The target is phosphoglycerate mutase (2,3-diphosphoglycerate-dependent) from Mycoplasmatota.

Target sequence: MKIYLLRHAKTKANEEKRYTGKNEIDISEKGISEILEVKKYTNYPENIDLYASSLNRTKQTLEVIYGKNVNIKELLPFLDEINFGDFEGLTYQDLKHNKNYLSWINDHFNITPINGENYQDFKKRVITNFLDYVKTLKSDSLFMTHGGVIRVIMSTLIDESRNFFEWEIPNGLGYVLEYEGGKFIGYEIFQ

Starting minibinder sequence: MKEVNLIAAATTKKGDRYNLIEIEGQYYFSTNLKDLSGAIPLTDEQAKIVLEILEKMVMEQHW

This is the structural model for those sequences.
Amino acid sequence: MKIYLLRHAKTKANEEKRYTGKNEIDISEKGISEILEVKKYTNYPENIDLYASSLNRTKQTLEVIYGKNVNIKELLPFLDEINFGDFEGLTYQDLKHNKNYLSWINDHFNITPINGENYQDFKKRVITNFLDYVKTLKSDSLFMTHGGVIRVIMSTLIDESRNFFEWEIPNGLGYVLEYEGGKFIGYEIFQ
Amino acid sequence: MKEVNLIAAATTKKGDRYNLIEIEGQYYFSTNLKDLSGAIPLTDEQAKIVLEILEKMVMEQHW
Repeated sequence: MKIYLLRHAKTKANEEKRYTGKNEIDISEKGISEILEVKKYTNYPENIDLYASSLNRTKQTLEVIYGKNVNIKELLPFLDEINFGDFEGLTYQDLKHNKNYLSWINDHFNITPINGENYQDFKKRVITNFLDYVKTLKSDSLFMTHGGVIRVIMSTLIDESRNFFEWEIPNGLGYVLEYEGGKFIGYEIFQ
Repeated sequence: MKEVNLIAAATTKKGDRYNLIEIEGQYYFSTNLKDLSGAIPLTDEQAKIVLEILEKMVMEQHW
């Protein structure tokens, strides 16, 4: 069984290099144009069960790829991006003198953004719920989600020898997992 | 007691930690904030270059 893990289209925040986790922001006109260009060279699967996170940008990306009448089978809050707390909506230039931010970029996995989500709690909600959900799947499925979510899945469940940030995930792209006999048995780059 | 001022930081994709610190007006490059014995003293011009490199690393590395 094939499981697609794809990252939503660019938002204006991505273009401006602003941290965006739980904050709602729409995909941009540039993000839409880029997905339409990717679609010319990338075989997005047809007739597949579609899932999204609860954040609008994932649903909007599916609408660009599959059309406005796309049938999204379920919105899954466990696939929501990490909450960046007080960093939400801010750039490096806004944050570079902030002591919590400097500590966080020095140690992303042990330092928590003020009012944000602890990495281990984020990892637990994603990994535990994803494993439980995948066990219920009956057919090939596509999950439209976020960079942090895909990275924590790949680095925890698929190939623990590659670090969280070593997994590259361009907008609109990601990975295809092979799931068989209750186990992940391989993966490939979705390009 | 000497105060260590963290001026800038970055983490590589492989998890290496890079720091620009200041102690009593002297800049250092460090890879371990808990053990400064390996910290490399920097001139003001070297510190400026290190700062620019670390800032680029952070801005190029996204969640």

All structures and binding outcomes described here are computational predictions, and none has been tested by experiment.

In round 1, the E55F variant shows much poorer predicted binding than the parent sequence, here the starting design. E55, on the binder's helix, hydrogen bonds to target Y92 and packs against it. Phenylalanine cannot make that bond and needs more room, either of which may matter. The variant cannot be placed reliably on the target, so its contacts are unknown, and E55 stays.

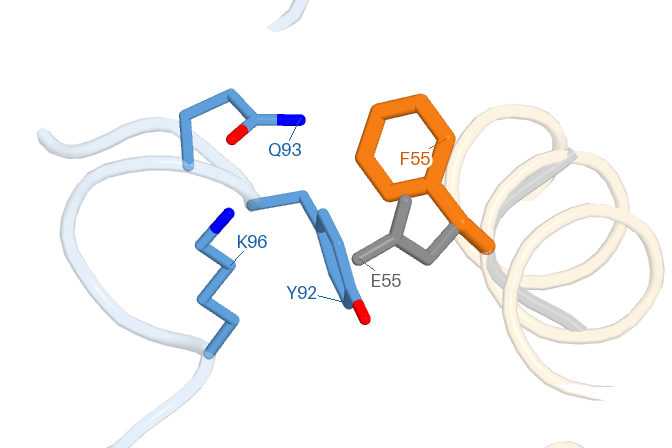
E55F laid onto the parent's pose near target Y92, Q93 and K96, with the old side chain gray, the new one orange and target residues blue. Each close-up shows one of several predicted models, with close polar atoms joined by dashes; the text follows the consensus of the predictions, so the two can differ.

Round 2 introduces L33V, which matches the parent sequence in predicted binding. This binder loop residue only grazes target N106, whether it is leucine or valine. Shortening so marginal a contact apparently costs little, and the parent is retained.

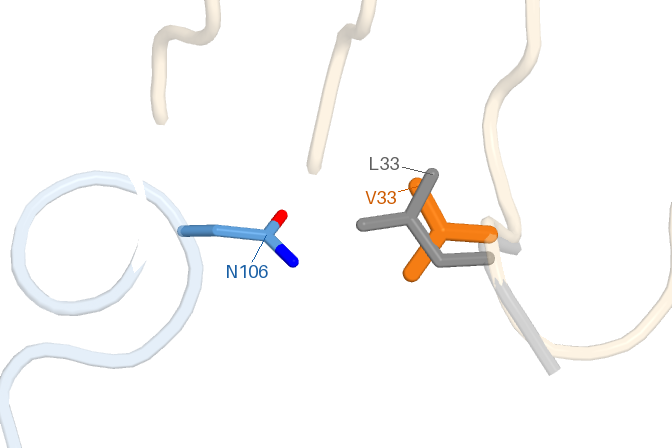
L33V with target N106.

In round 3, the computed binding of A10S is essentially unaltered. A10 lies on the binder's first strand and makes only glancing contact with target I105, as does the serine. The added hydroxyl gains no hydrogen bond to the target, and the mutation is not adopted.

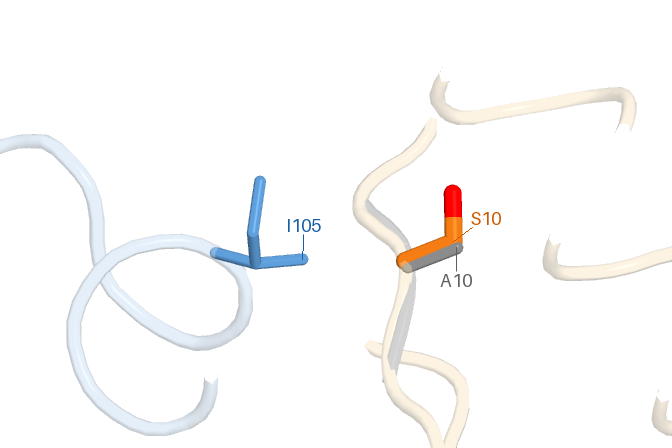
A10S with target I105.

Round 4 pairs V58F with M59F, and the variant is expected to bind far less avidly than the parent sequence. Both positions are on the binder's helix. V58 packs against target Y92 and I105, while M59 packs against Y92 and hydrogen bonds through its backbone to target K17. Two adjacent aromatic rings may overfill this surface, but the model gives no dependable binding arrangement and the effects cannot be separated. Both mutations are dropped.

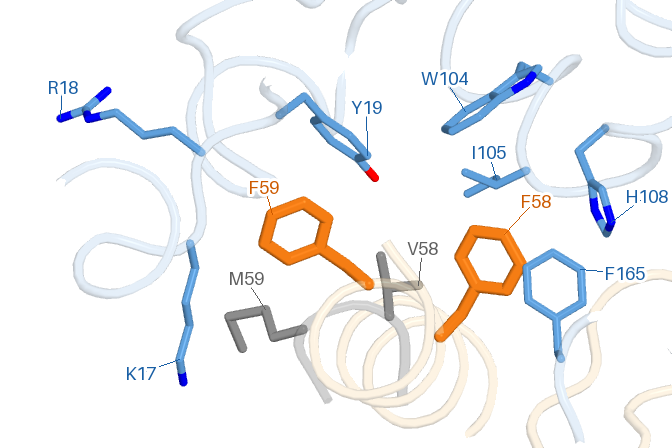
V58F and M59F with target K17, R18, Y19, W104, I105, H108 and F165.

Round 5 places A9M and A10L on the binder, and predicted affinity falls sharply. In the parent, the methyl group of A9 rests against target I105 and N106, with A10 at the edge of I105. Larger side chains could hold the first strand away from this target helix. The position of the variant on the target is too uncertain to confirm this or to blame either mutation, and both alanines remain.

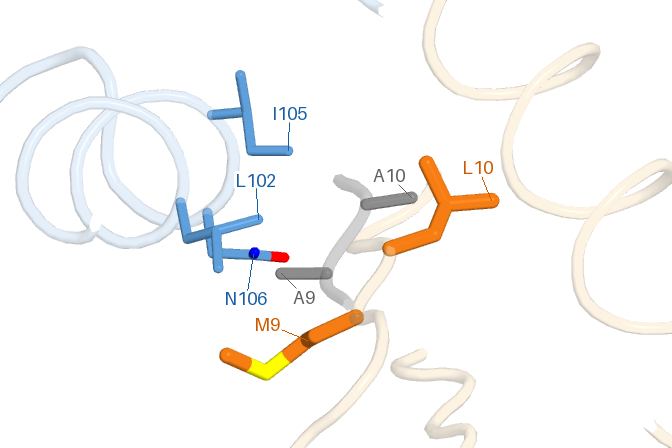
A9M and A10L with target L102, I105 and N106.

In round 6, the K14H and M59D variant shows poorer predicted binding. Binder loop residue K14 makes a backbone hydrogen bond to target N163, whereas H14 packs against and hydrogen bonds to target E166. D59 forms a salt bridge with target K17 but gives up methionine's packing on Y92 and its backbone bond to K17. The salt bridge from binder K13 to target E168 also disappears. The new polar contacts seem not to repay these losses, although neither mutation is isolated. The parent sequence is kept.

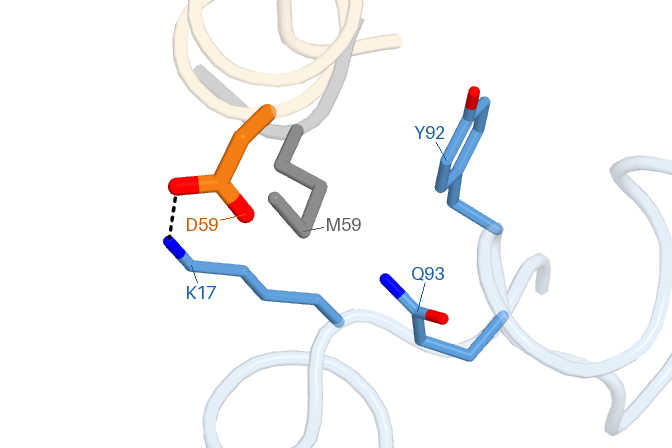
M59D with target K17, Y92 and Q93.

Round 7 combines T11H and H62R, a set that outperforms the parent sequence in predicted binding. On the first strand, T11 hydrogen bonds to the backbone of target I105; H11 instead hydrogen bonds to target H108 and packs against H108 and F165. In the binder's terminal loop, R62 preserves the packing on target K17 and the backbone bond to R151, and adds a hydrogen bond to the K17 backbone and packing on target Y19. Binder W63 gains a hydrogen bond to H108 and contact with G148, while binder Q61 loses contact with F165. An imidazole that both packs and hydrogen bonds, and an arginine with longer reach, are each plausible contributors, but the gain belongs to the pair. Both enter the parent sequence.

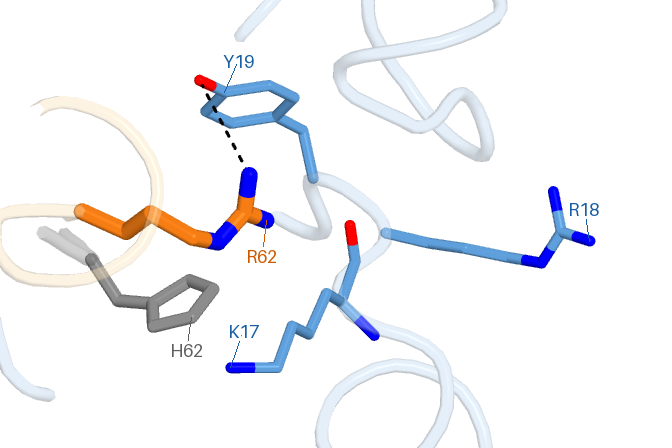
H62R with target K17, R18 and Y19.

For A9G in round 8, the computed binding is weaker. Without its methyl group, binder position 9 scarcely reaches target I105 and N106. Binder R17 also stops packing on N106, and W63 loses its hydrogen bond to H108. Glycine probably leaves a gap and loosens the strand. Taken with round 5, this suggests that alanine is a good size for the site, and it is retained.

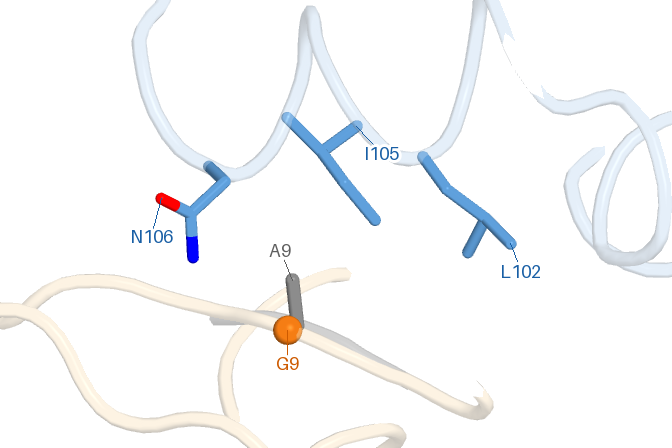
A9G with target L102, I105 and N106.

In round 9, the W63F variant is predicted to bind about as well as the parent sequence. The binder's C-terminal tryptophan sits in a largely aromatic pocket formed by target I82, F84, W104, H108, Y119, F164 and F165. Phenylalanine keeps this packing but loses the contact with G148 and the hydrogen bond to H108. Aromatic packing therefore seems to matter more here than the indole's hydrogen bond. W63 stays.

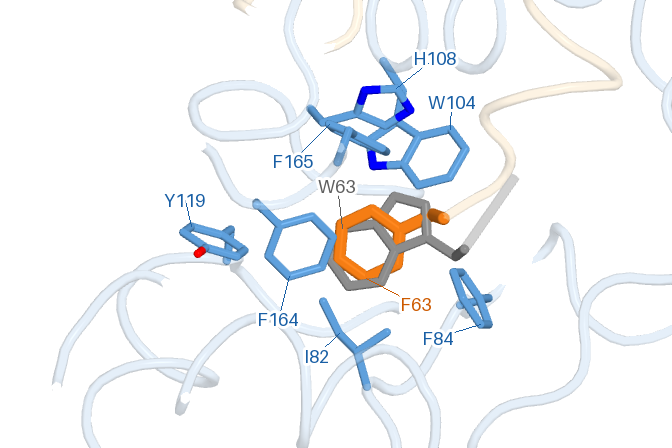
W63F with target I82, F84, W104, H108, Y119, F164 and F165.

Round 10 places L6Y on the binder, and predicted affinity is greatly decreased. L6, on the first strand, packs against target L102, whereas the tyrosine hardly meets it. A flat, polar-tipped ring may fit this aliphatic contact poorly, though that change alone does not fully explain so large a drop. The mutation is discarded.

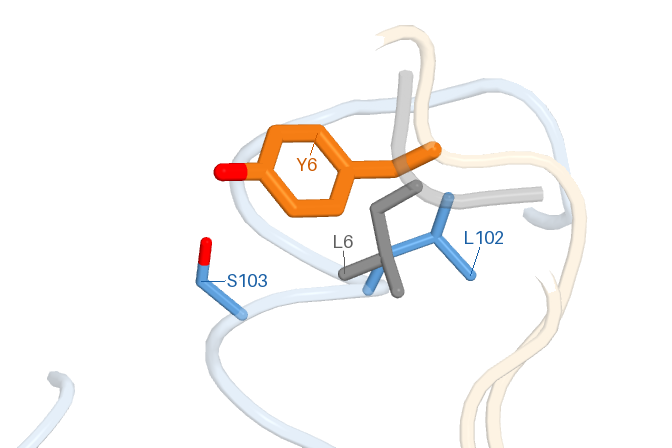
L6Y with target L102 and S103.

In round 11, the R17K variant shows better predicted binding. On the binder's second strand, lysine preserves arginine's hydrogen bond to the backbone of target N106, its packing on N106 and its salt bridge with D107. Packing on D107 is lost, as is the packing of binder W63 on H108. The slimmer cation may be easier to accommodate, but the contacts offer no clear reason for the gain. R17K joins the parent sequence.

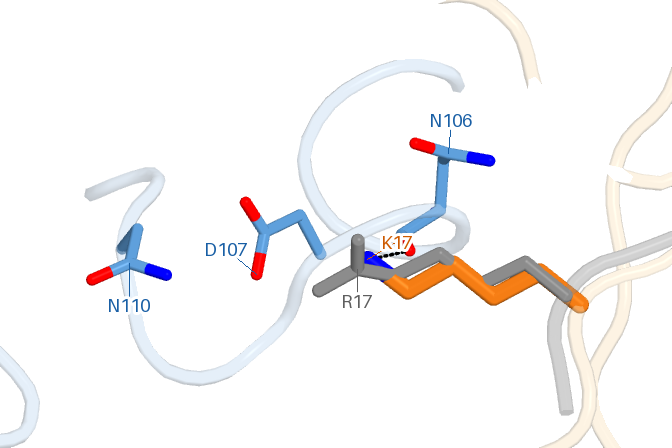
R17K with target N106, D107 and N110.

Round 12 applies W63F to the updated parent sequence, and the variant matches it in predicted binding. Phenylalanine gives up tryptophan's contacts with target F122 and G148, and replaces the hydrogen bond to H108 with packing. The rest of the pocket remains engaged. Either ring thus appears acceptable in both backgrounds, and W63 is kept.

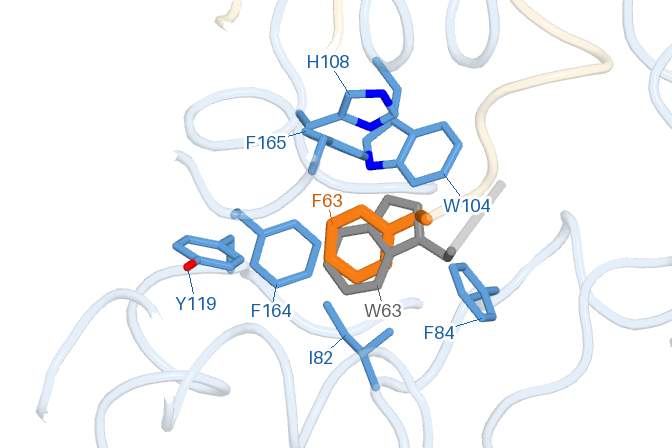
W63F in the updated parent, with target I82, F84, W104, H108, Y119, F164 and F165.

In round 13, the computed binding of Q61L is tighter. Q61, in the binder's terminal loop, has no persistent contact with the target in the parent, whereas leucine packs against target F165. Neighboring binder R62 loses its hydrogen bonds to target Y19 and the K17 backbone, along with its packing on Y19. Covering the F165 ring with a nonpolar side chain apparently outweighs those losses. Q61L is carried forward.

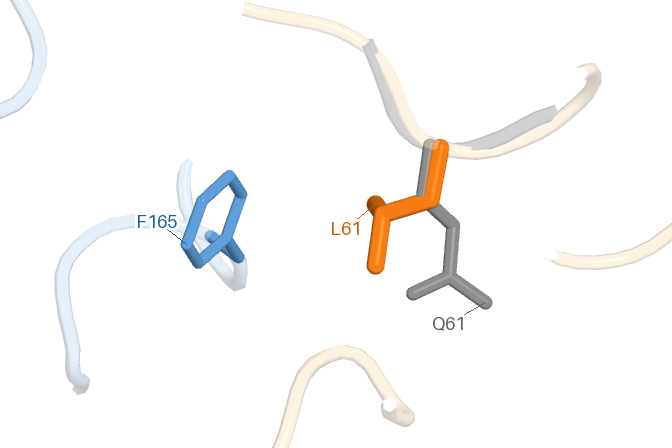
Q61L with target F165.

In round 14, the M59F variant is predicted to bind less avidly than the parent sequence. Binder M59 now packs against target Y92 and Q93. Phenylalanine keeps Y92 but exchanges Q93 for target K17. A flexible, nonpolar chain may follow this surface better than a rigid ring or a short acid, which is consistent with rounds 4 and 6. Methionine remains.

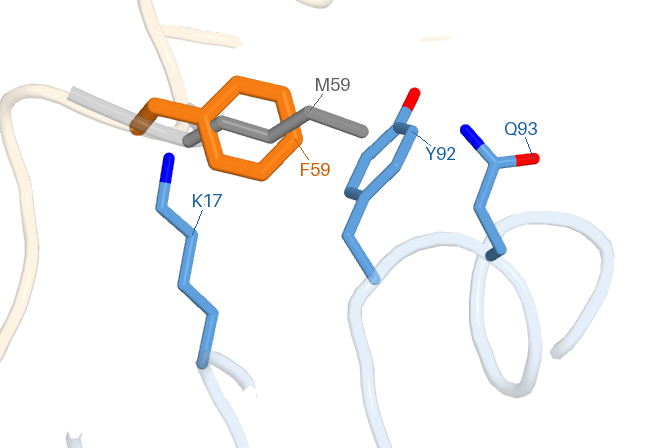
M59F with target K17, Y92 and Q93.

Round 15 places L6V and A8I on the binder's first strand, and predicted affinity is much lower than that of the parent sequence. The shorter V6 retains little contact with target L102. A8 only skims L102, while I8 packs against target Y92. Binder A9 also loses its packing on I105, and binder N19 its hydrogen bond to target N106, suggesting that the strands shift against the target. The loss cannot be assigned to either mutation alone, and neither is adopted.

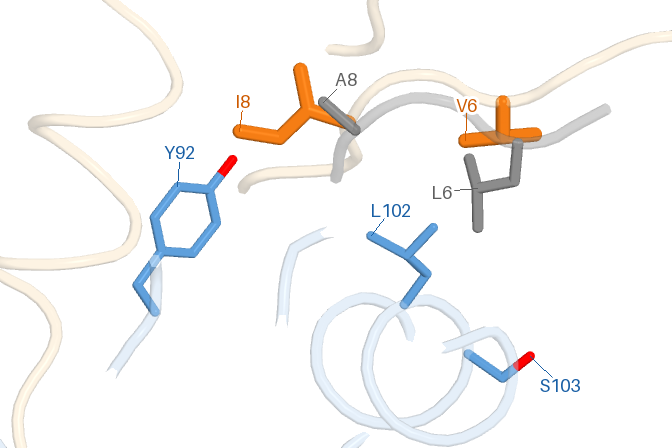
L6V and A8I with target Y92, L102 and S103.

The best design is the round 13 variant, which carries T11H, R17K, Q61L and H62R. Its interface is modeled with confidence, and its predicted binding is far better than that of the starting design.

Final sequence: MKEVNLIAAAHTKKGDKYNLIEIEGQYYFSTNLKDLSGAIPLTDEQAKIVLEILEKMVMELRW

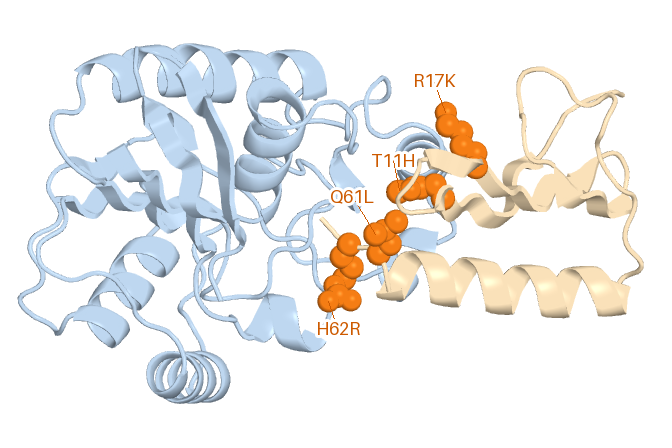
The final complex, with the target pale blue, the binder pale orange and side chains that differ from the start shown as orange spheres.

For this target, the predictions favor an aromatic residue, tryptophan or phenylalanine, at binder position 63 in the pocket around target F84, W104, Y119 and F164. Adjacent target F165 is best covered by a nonpolar side chain such as binder L61. Binder H11, which engages H108 and F165, and R62 are favored as a pair, although R62 ends up near the like charge of target K17. Binder K13 and K14 extend this region through a salt bridge to target E168 and a backbone bond to N163.

Along the target helix bearing L102, I105 and N106, the models favor a close fit, with leucine at binder position 6, alanine at 9, lysine at 17 and the N19 hydrogen bond preserved. Around target Y92, they favor the hydrogen-bonding E55 and the aliphatic V58 and M59. Binder positions 10 and 33 tolerate the conservative mutations tested. The predictions argue against aromatic rings at 6, 55 and 59, glycine at 9, and paired increases in bulk at 9 and 10 or at 58 and 59. They also disfavor K14H with M59D and L6V with A8I, both of which gain new contacts at the expense of established ones.